# Reworking a nanobody against the SEL1-like repeat protein of *Helicobacter pylori*

The target is the SEL1-like repeat protein from *Helicobacter pylori*; the sequence used may be one domain of it.

Target sequence: MNGDRVKQDSKKAVALFEKACKLGYKEVCEMVTYKGLCELGHKEACEIFSLEVLCRLSDLKACAMSYDKKKP

Starting nanobody: QVQLQESGGGLVQAGGSLRLSCAASGTISNILFTGWYRQAPGKEREFVATITSGGTIHYADSVKGRFTISRDNAKNTVYLQMNSLKPEDTAVYYCAVNKLQRGSSSLFTNYWGQGTQVTVSS

Backbone model:
């Protein structure tokens, strides 16, 4: 996927994830929570959110990176 | 609307401990996380600790091992146990709640308490 297509797909996916979270799909709300944490200054949460979006678009490297950053 | 009341701040000697409380009231459904933030004079507000609705906890590196965040769901209260306090922990501590907005174009609304002063003397 070229970079412009990945950006478009990510924006569309984020909108869908936010909608799903508002509809009560709790699994999706976990990743959406990282967006809120980022907004309030948790800088690593910004990276985790971006990686989680890519992971849900089937980027397996992003899944591994997100897992490593979420470890205690 | 969510109202937050912090308590437990005060003056303490270095090495001492304090426990902060953040009691939430009002419409408390759809909270995604609650957290503690602090602001020292002349500095930007910084992240200290958060707990998500699912129970996941994060700490700023500067407080790991010394501070513990916890939640009592029956009392709608989040705590920050602060041990081994240092003069650099001196700040106004704010509680914040991030709430998911279902009926708005905005995704979140953030609610803040008025803050509680923590002063650590050397």

Every structure and every verdict on binding below is computed, not measured.

## Step 1: S105F + F108T

Together, these two CDR3 substitutions leave the design far less likely to bind, by the model, and the starting nanobody remains the incumbent. Ser105 makes only slight contact with the target's Lys22, while Phe108 lies against the target's Val32, Lys35, Gly36 and Glu39. With Phe105 and Thr108 in place, the model no longer settles on a reliable arrangement, so no new contacts can be read. Thr108 is smaller and more polar than Phe108, which probably suits this broad contact poorly, but the pair cannot be separated.

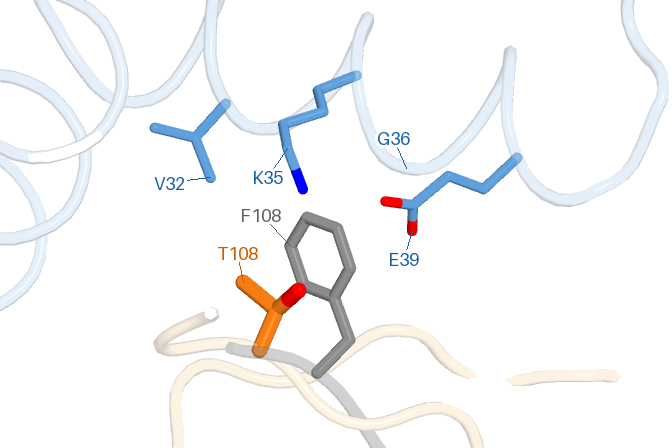
F108T near target residues Val32, Lys35, Gly36 and Glu39, with the old side chain in gray, the new one in orange and the target's residues in blue. Each close-up shows one of several predicted models, with close polar atoms joined by dashes; the text goes by what most predictions agree on, which may be fewer bonds.

## Step 2: G54S + F108W

This pair scores above the incumbent, a plain predicted gain, and both substitutions are carried forward. In CDR2, Gly54 has no steady target contact, and Ser54 only grazes the target's Glu30. In CDR3, Trp108 keeps all four of Phe108's partners, Val32, Lys35, Gly36 and Glu39, and adds a hydrogen bond to Glu39. Binder Leu107 loses its contact with Val32. A plausible reason for the gain is that tryptophan keeps a large aromatic surface while adding a polar N–H group, though Ser54 may also contribute.

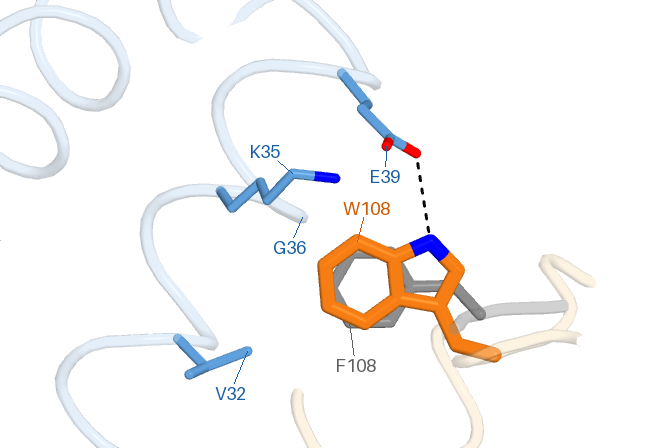
F108W beside target residues Val32, Lys35, Gly36 and Glu39.

## Step 3: L107V

Shortening this CDR3 side chain improves predicted binding plainly, and Val107 joins the incumbent. Leu107 touches the target's Glu18 and Lys22; Val107 keeps only Glu18. Elsewhere, binder Leu32 now rests against Thr33, and binder His58 forms a hydrogen bond with Tyr34. Since the direct contact shrinks, the gain may come from these shifts at other positions, perhaps because the smaller valine leaves more room. As the only substitution in this step, L107V can be credited with the result.

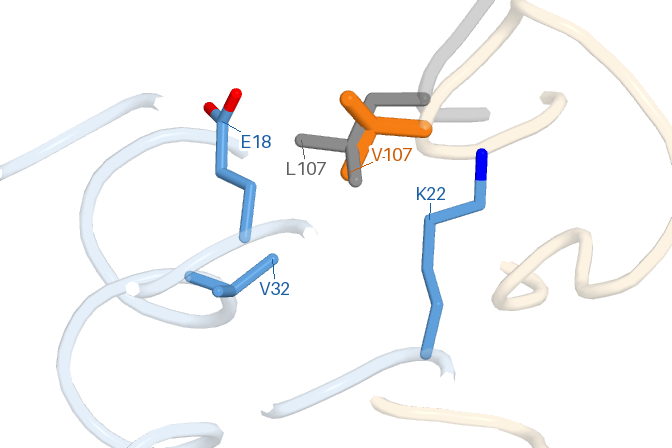
L107V near target residues Glu18, Lys22 and Val32.

## Step 4: L100F + S104L

The incumbent stands, because this CDR3 pair is far inferior by the score. Leu100 sits against the target's Cys21 and Lys22, and Ser104 makes a hydrogen bond to Lys22 through its own backbone. Neither replacement has a dependable predicted placement. Phe100 and Leu104 are both bulkier than the residues they replace, so crowding is a reasonable suspicion, but the step does not show which one matters more.

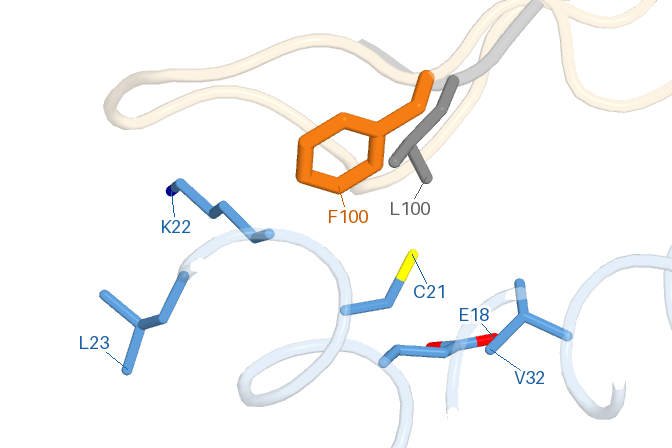
L100F near target residues Glu18, Cys21, Lys22, Leu23 and Val32.

## Step 5: L32G + N98S

Predicted binding is greatly reduced, and neither substitution is kept. In CDR1, Leu32 lies against the target's Val32 and Thr33; in CDR3, Asn98 has a marginal contact with Gly36. The model gives no trustworthy position for Gly32 or Ser98. Glycine has no side chain with which to replace leucine's hydrophobic contact, a likely part of the loss, although N98S may add to it.

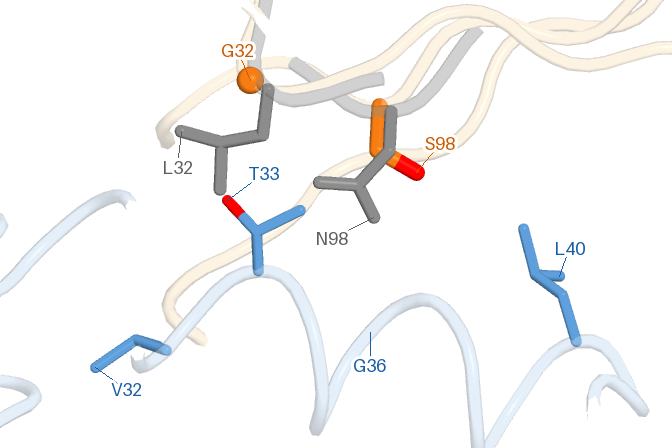
L32G and N98S near target residues Val32, Thr33, Gly36 and Leu40.

## Step 6: L32M + V107P

With methionine in CDR1 and proline in CDR3, the design scores far below the incumbent, which is retained. Before the change, Leu32 contacts the target's Val32 and Thr33, and Val107 contacts Glu18. Afterwards the predicted interface is too uncertain to interpret. Methionine is still hydrophobic, so loss of greasy character does not explain the result; proline's restricted backbone could disturb CDR3, but the paired test leaves that open.

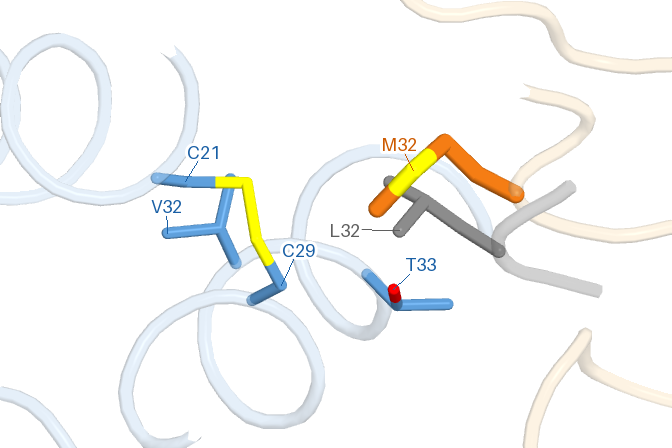
L32M near target residues Cys21, Cys29, Val32 and Thr33.

## Step 7: H58D + S105T

This combination brings a large predicted loss, so His58 and Ser105 stay. In CDR2, His58 has a hydrogen bond to the target's Tyr34 and also lies against Tyr34, His42 and Lys70. Asp58 keeps no steady contact with any of them. Thr105 retains Ser105's slight touch on Lys22, while the framework residue Trp112 loses Leu40. The missing aromatic ring at position 58 is the likelier problem, given that the contact at 105 is unchanged.

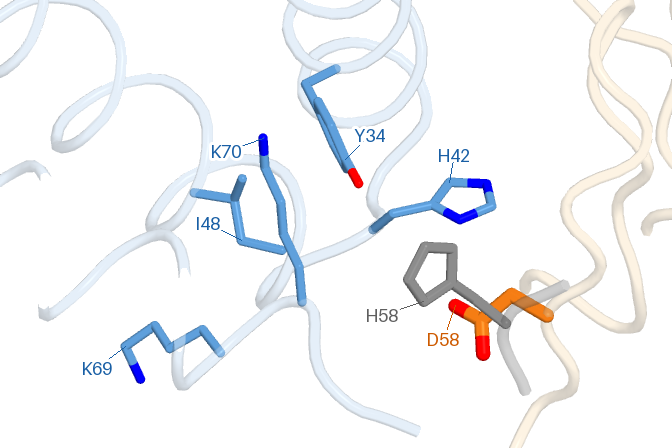
H58D near target residues Tyr34, His42, Ile48, Lys69 and Lys70.

## Step 8: L100V

Tested alone, this substitution is far less likely to bind, by the model, and the incumbent keeps Leu100. The CDR3 leucine reaches both Cys21 and Lys22 on the target; Val100 holds on to Lys22 but loses Cys21. Valine's shorter side chain probably leaves this contact underfilled. Here the large loss belongs to position 100 itself, with no partner substitution to share it.

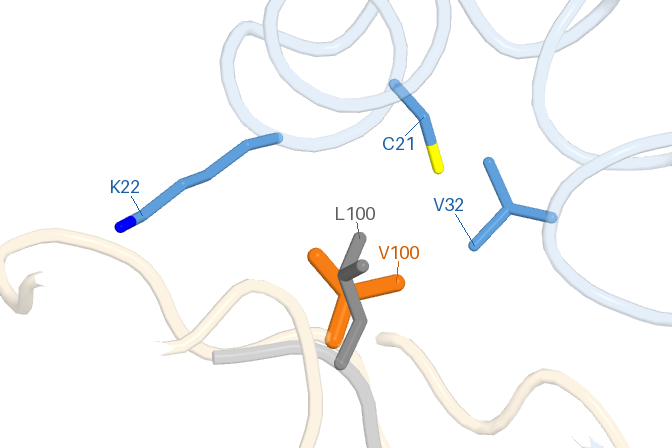
L100V near target residues Cys21, Lys22 and Val32.

## Step 9: Q101D + N110F

Far below the incumbent by the score, these CDR3 substitutions are both set aside. Gln101 has a faint contact with the target's Lys22, and Asn110 lies against Leu40. No reliable predicted contacts remain for Asp101 or Phe110. An acid near Lys22 and an aromatic near Leu40 both look reasonable on charge and polarity alone, so the contacts do not explain the failure.

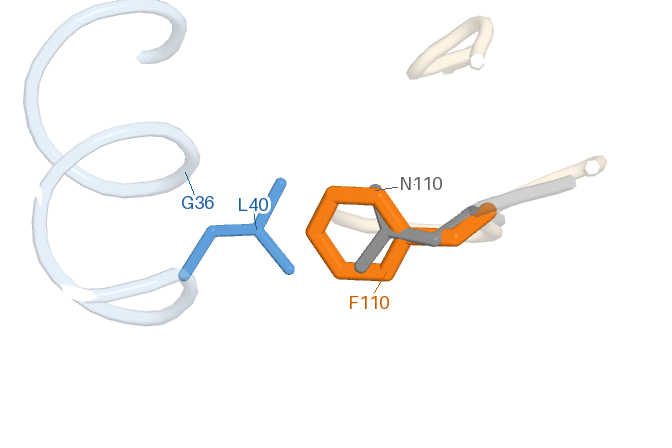
N110F near target residues Gly36 and Leu40.

## Step 10: T56R + H58L

Predicted binding is much reduced by this CDR2 pair, and the incumbent is unchanged. Thr56 lightly touches the target's Tyr34 and Lys70; Arg56 instead forms a salt bridge with Glu30 and a hydrogen bond to the backbone of Lys70. Leu58, however, keeps only His42, giving up His58's hydrogen bond to Tyr34 and its contacts with Tyr34 and Lys70. Binder Leu32 also loses Thr33. Leucine cannot replace histidine's polar, aromatic role, so the new arginine contacts may not compensate.

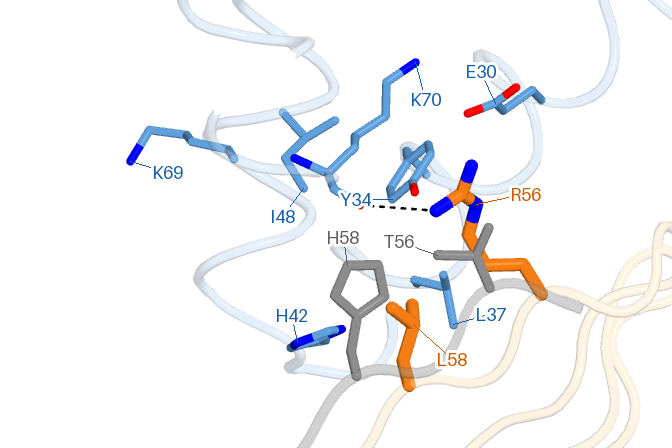
H58L and T56R near target residues Glu30, Tyr34, Leu37, His42, Ile48, Lys69 and Lys70.

## Step 11: N98I + L100Y

This CDR3 pair is far inferior by the score, and the incumbent carries on unaltered. Asn98 only skims the target's Gly36, whereas Leu100 is set against Cys21 and Lys22. The model does not place either Ile98 or Tyr100 with confidence. Tyrosine is larger than leucine and carries a hydroxyl group, which may fit poorly at position 100, but the contribution of N98I is unknown.

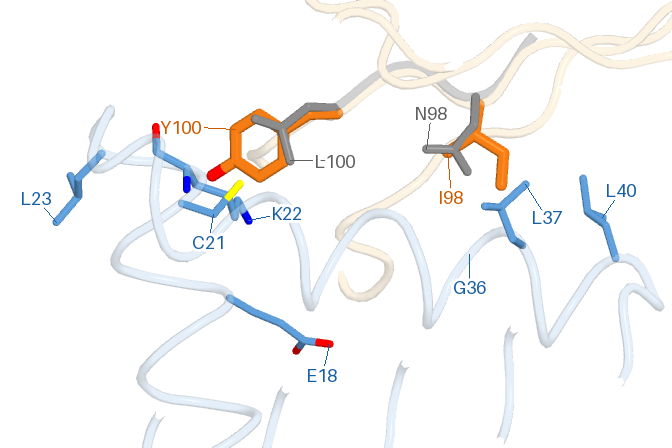
L100Y and N98I, laid onto the earlier design's pose, near target residues Glu18, Cys21, Lys22, Leu23, Gly36, Leu37 and Leu40.

## Step 12: W108F + N110D

A large predicted loss follows, leaving Trp108 and Asn110 in the incumbent. Trp108 covers Val32, Lys35, Gly36 and Glu39 on the target, while Asn110 contacts Leu40. Neither Phe108 nor Asp110 receives a dependable placement. Aspartate's negative charge offers little to hydrophobic Leu40, a possible weakness; the return to phenylalanine may also cost something, and the two effects cannot be told apart.

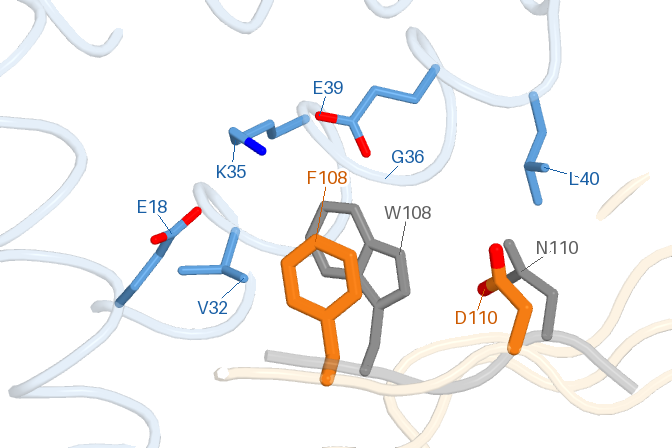
W108F and N110D near target residues Glu18, Val32, Lys35, Gly36, Glu39 and Leu40.

## Step 13: L32Y + S104Q

The model finds this version far less likely to bind, and neither substitution enters the incumbent. Leu32 in CDR1 touches the target's Val32 and Thr33; Ser104 in CDR3 offers a backbone hydrogen bond to Lys22. The predicted arrangement becomes unreliable for both Tyr32 and Gln104. Each new side chain is larger than the old one, so poor accommodation is possible at either site.

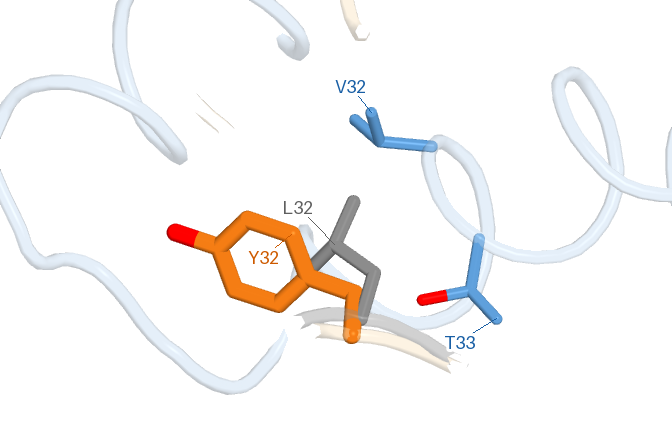
L32Y, laid onto the earlier design's pose, near target residues Val32 and Thr33.

## Step 14: S104G + S106E

Plainly superior by the score, this CDR3 pair is adopted, and Gly104 and Glu106 become part of the incumbent. Both original serines make backbone hydrogen bonds to the target's Lys22, and both replacements preserve them. The listed contacts therefore do not explain the gain. Glutamate's negative charge may be favorable near positively charged Lys22, but no salt bridge is predicted, and the separate contributions of the two substitutions remain unknown.

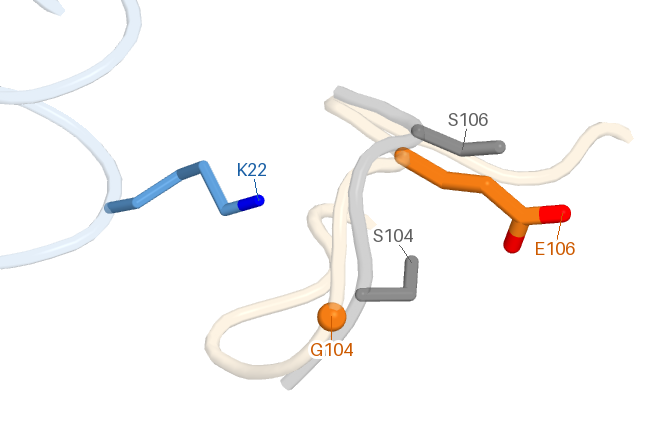
S104G and S106E near target residue Lys22.

## Step 15: L100Y + W108F

This pair scores far below the incumbent, so Leu100 and Trp108 remain. Tyr100 keeps Leu100's contacts with Cys21 and Lys22. Phe108 shifts to Glu18, Cys21, Lys22 and Val32, abandoning Trp108's contacts with Lys35, Gly36 and Glu39. Binder Arg102 loses its hydrogen bond to the backbone of Lys22, while Leu32 gains Cys29. Two aromatic residues may compete for the same area around Cys21 and Lys22, at the expense of the wider contact.

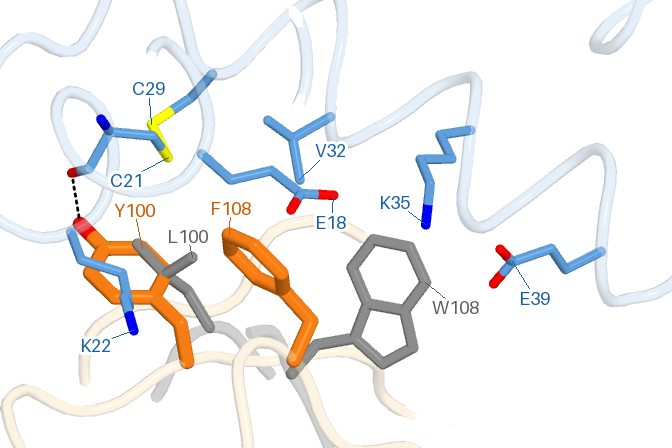
W108F and L100Y near target residues Glu18, Cys21, Lys22, Cys29, Val32, Lys35 and Glu39.

## Step 16: L32F + T56I

Predicted binding drops sharply, and the incumbent is kept. Leu32 in CDR1 rests against the target's Thr33, and Thr56 in CDR2 has slight contacts with Tyr34 and Lys70. No trustworthy contacts can be assigned to Phe32 or Ile56. Both replacements are hydrophobic but bulkier, so size is a more plausible concern than loss of greasy character; the pairing prevents a firmer conclusion.

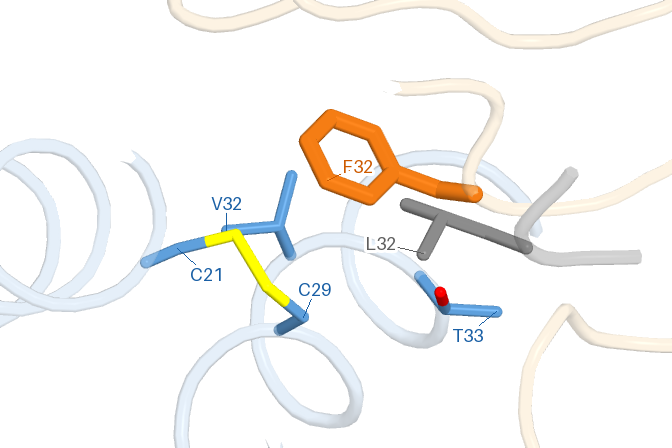
L32F near target residues Cys21, Cys29, Val32 and Thr33.

## Step 17: F33N

This single CDR1 substitution is inferior by the score, a plain rather than large loss, and Phe33 stays. Phe33 lies across the target's Thr33, Gly36, Leu37 and Leu40. Asn33 gains a hydrogen bond to Thr33 but otherwise keeps only Leu37. Binder Leu32 exchanges its packing against Thr33 for a backbone hydrogen bond to it and a contact with Cys29, and Arg45 gains a hydrogen bond to the backbone of Leu40. These polar gains probably do not repay the lost aromatic, hydrophobic surface.

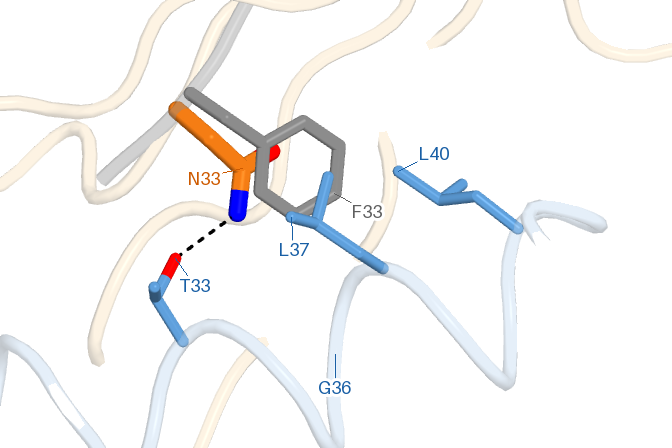
F33N near target residues Thr33, Gly36, Leu37 and Leu40.

## The final design

The overall best is the incumbent left by S104G + S106E. It combines G54S, F108W, L107V, S104G and S106E, and is far more likely to bind than the starting nanobody, by the model.

Final nanobody: QVQLQESGGGLVQAGGSLRLSCAASGTISNILFTGWYRQAPGKEREFVATITSSGTIHYADSVKGRFTISRDNAKNTVYLQMNSLKPEDTAVYYCAVNKLQRGGSEVWTNYWGQGTQVTVSS

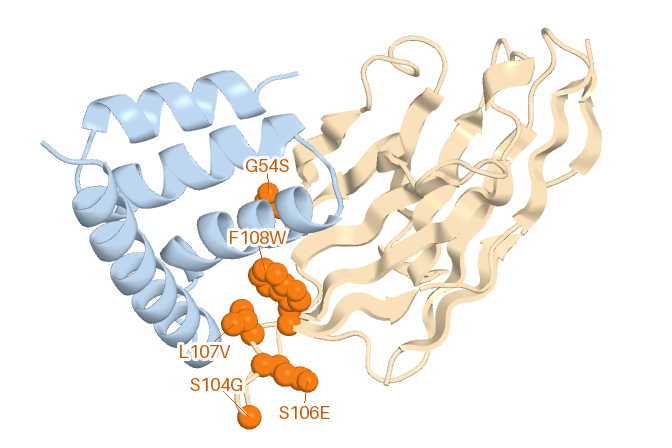
The whole final complex, with the target in pale blue, the binder in pale orange and the side chains that differ from the start as orange spheres.

## What this target wants from a binder

The predictions favor a broad aromatic residue at CDR3 position 108, across the target's Val32, Lys35, Gly36 and Glu39. Tryptophan is the best choice seen there, although every test of this position includes a second substitution. Position 100 favors leucine against Cys21 and Lys22: shorter valine fails alone, and the larger phenylalanine and tyrosine fail in pairs. At 107, valine is favored over leucine; proline appears only in a losing pair.

Around the target's Lys22, the favored CDR3 keeps its backbone hydrogen bonds from positions 104 and 106 and the side-chain hydrogen bond from Arg102. Glycine at 104 and glutamate at 106 succeed together, while leucine or glutamine at 104 appears only in losing pairs.

In CDR1, the predictions favor keeping Phe33 as a hydrophobic, aromatic contact with Thr33, Gly36, Leu37 and Leu40. Leu32 is also the safer choice, since glycine, methionine, tyrosine and phenylalanine all lose there, though always with a partner. In CDR2, His58 combines aromatic contact with a hydrogen bond to Tyr34; aspartate and leucine give up that bond in losing pairs.

Near Leu40, Asn110 is best left alone until phenylalanine and aspartate are tested singly. Overall, the advice is to avoid trading well-placed hydrophobic contacts for isolated polar ones, and to avoid changing the size of a side chain that already fits.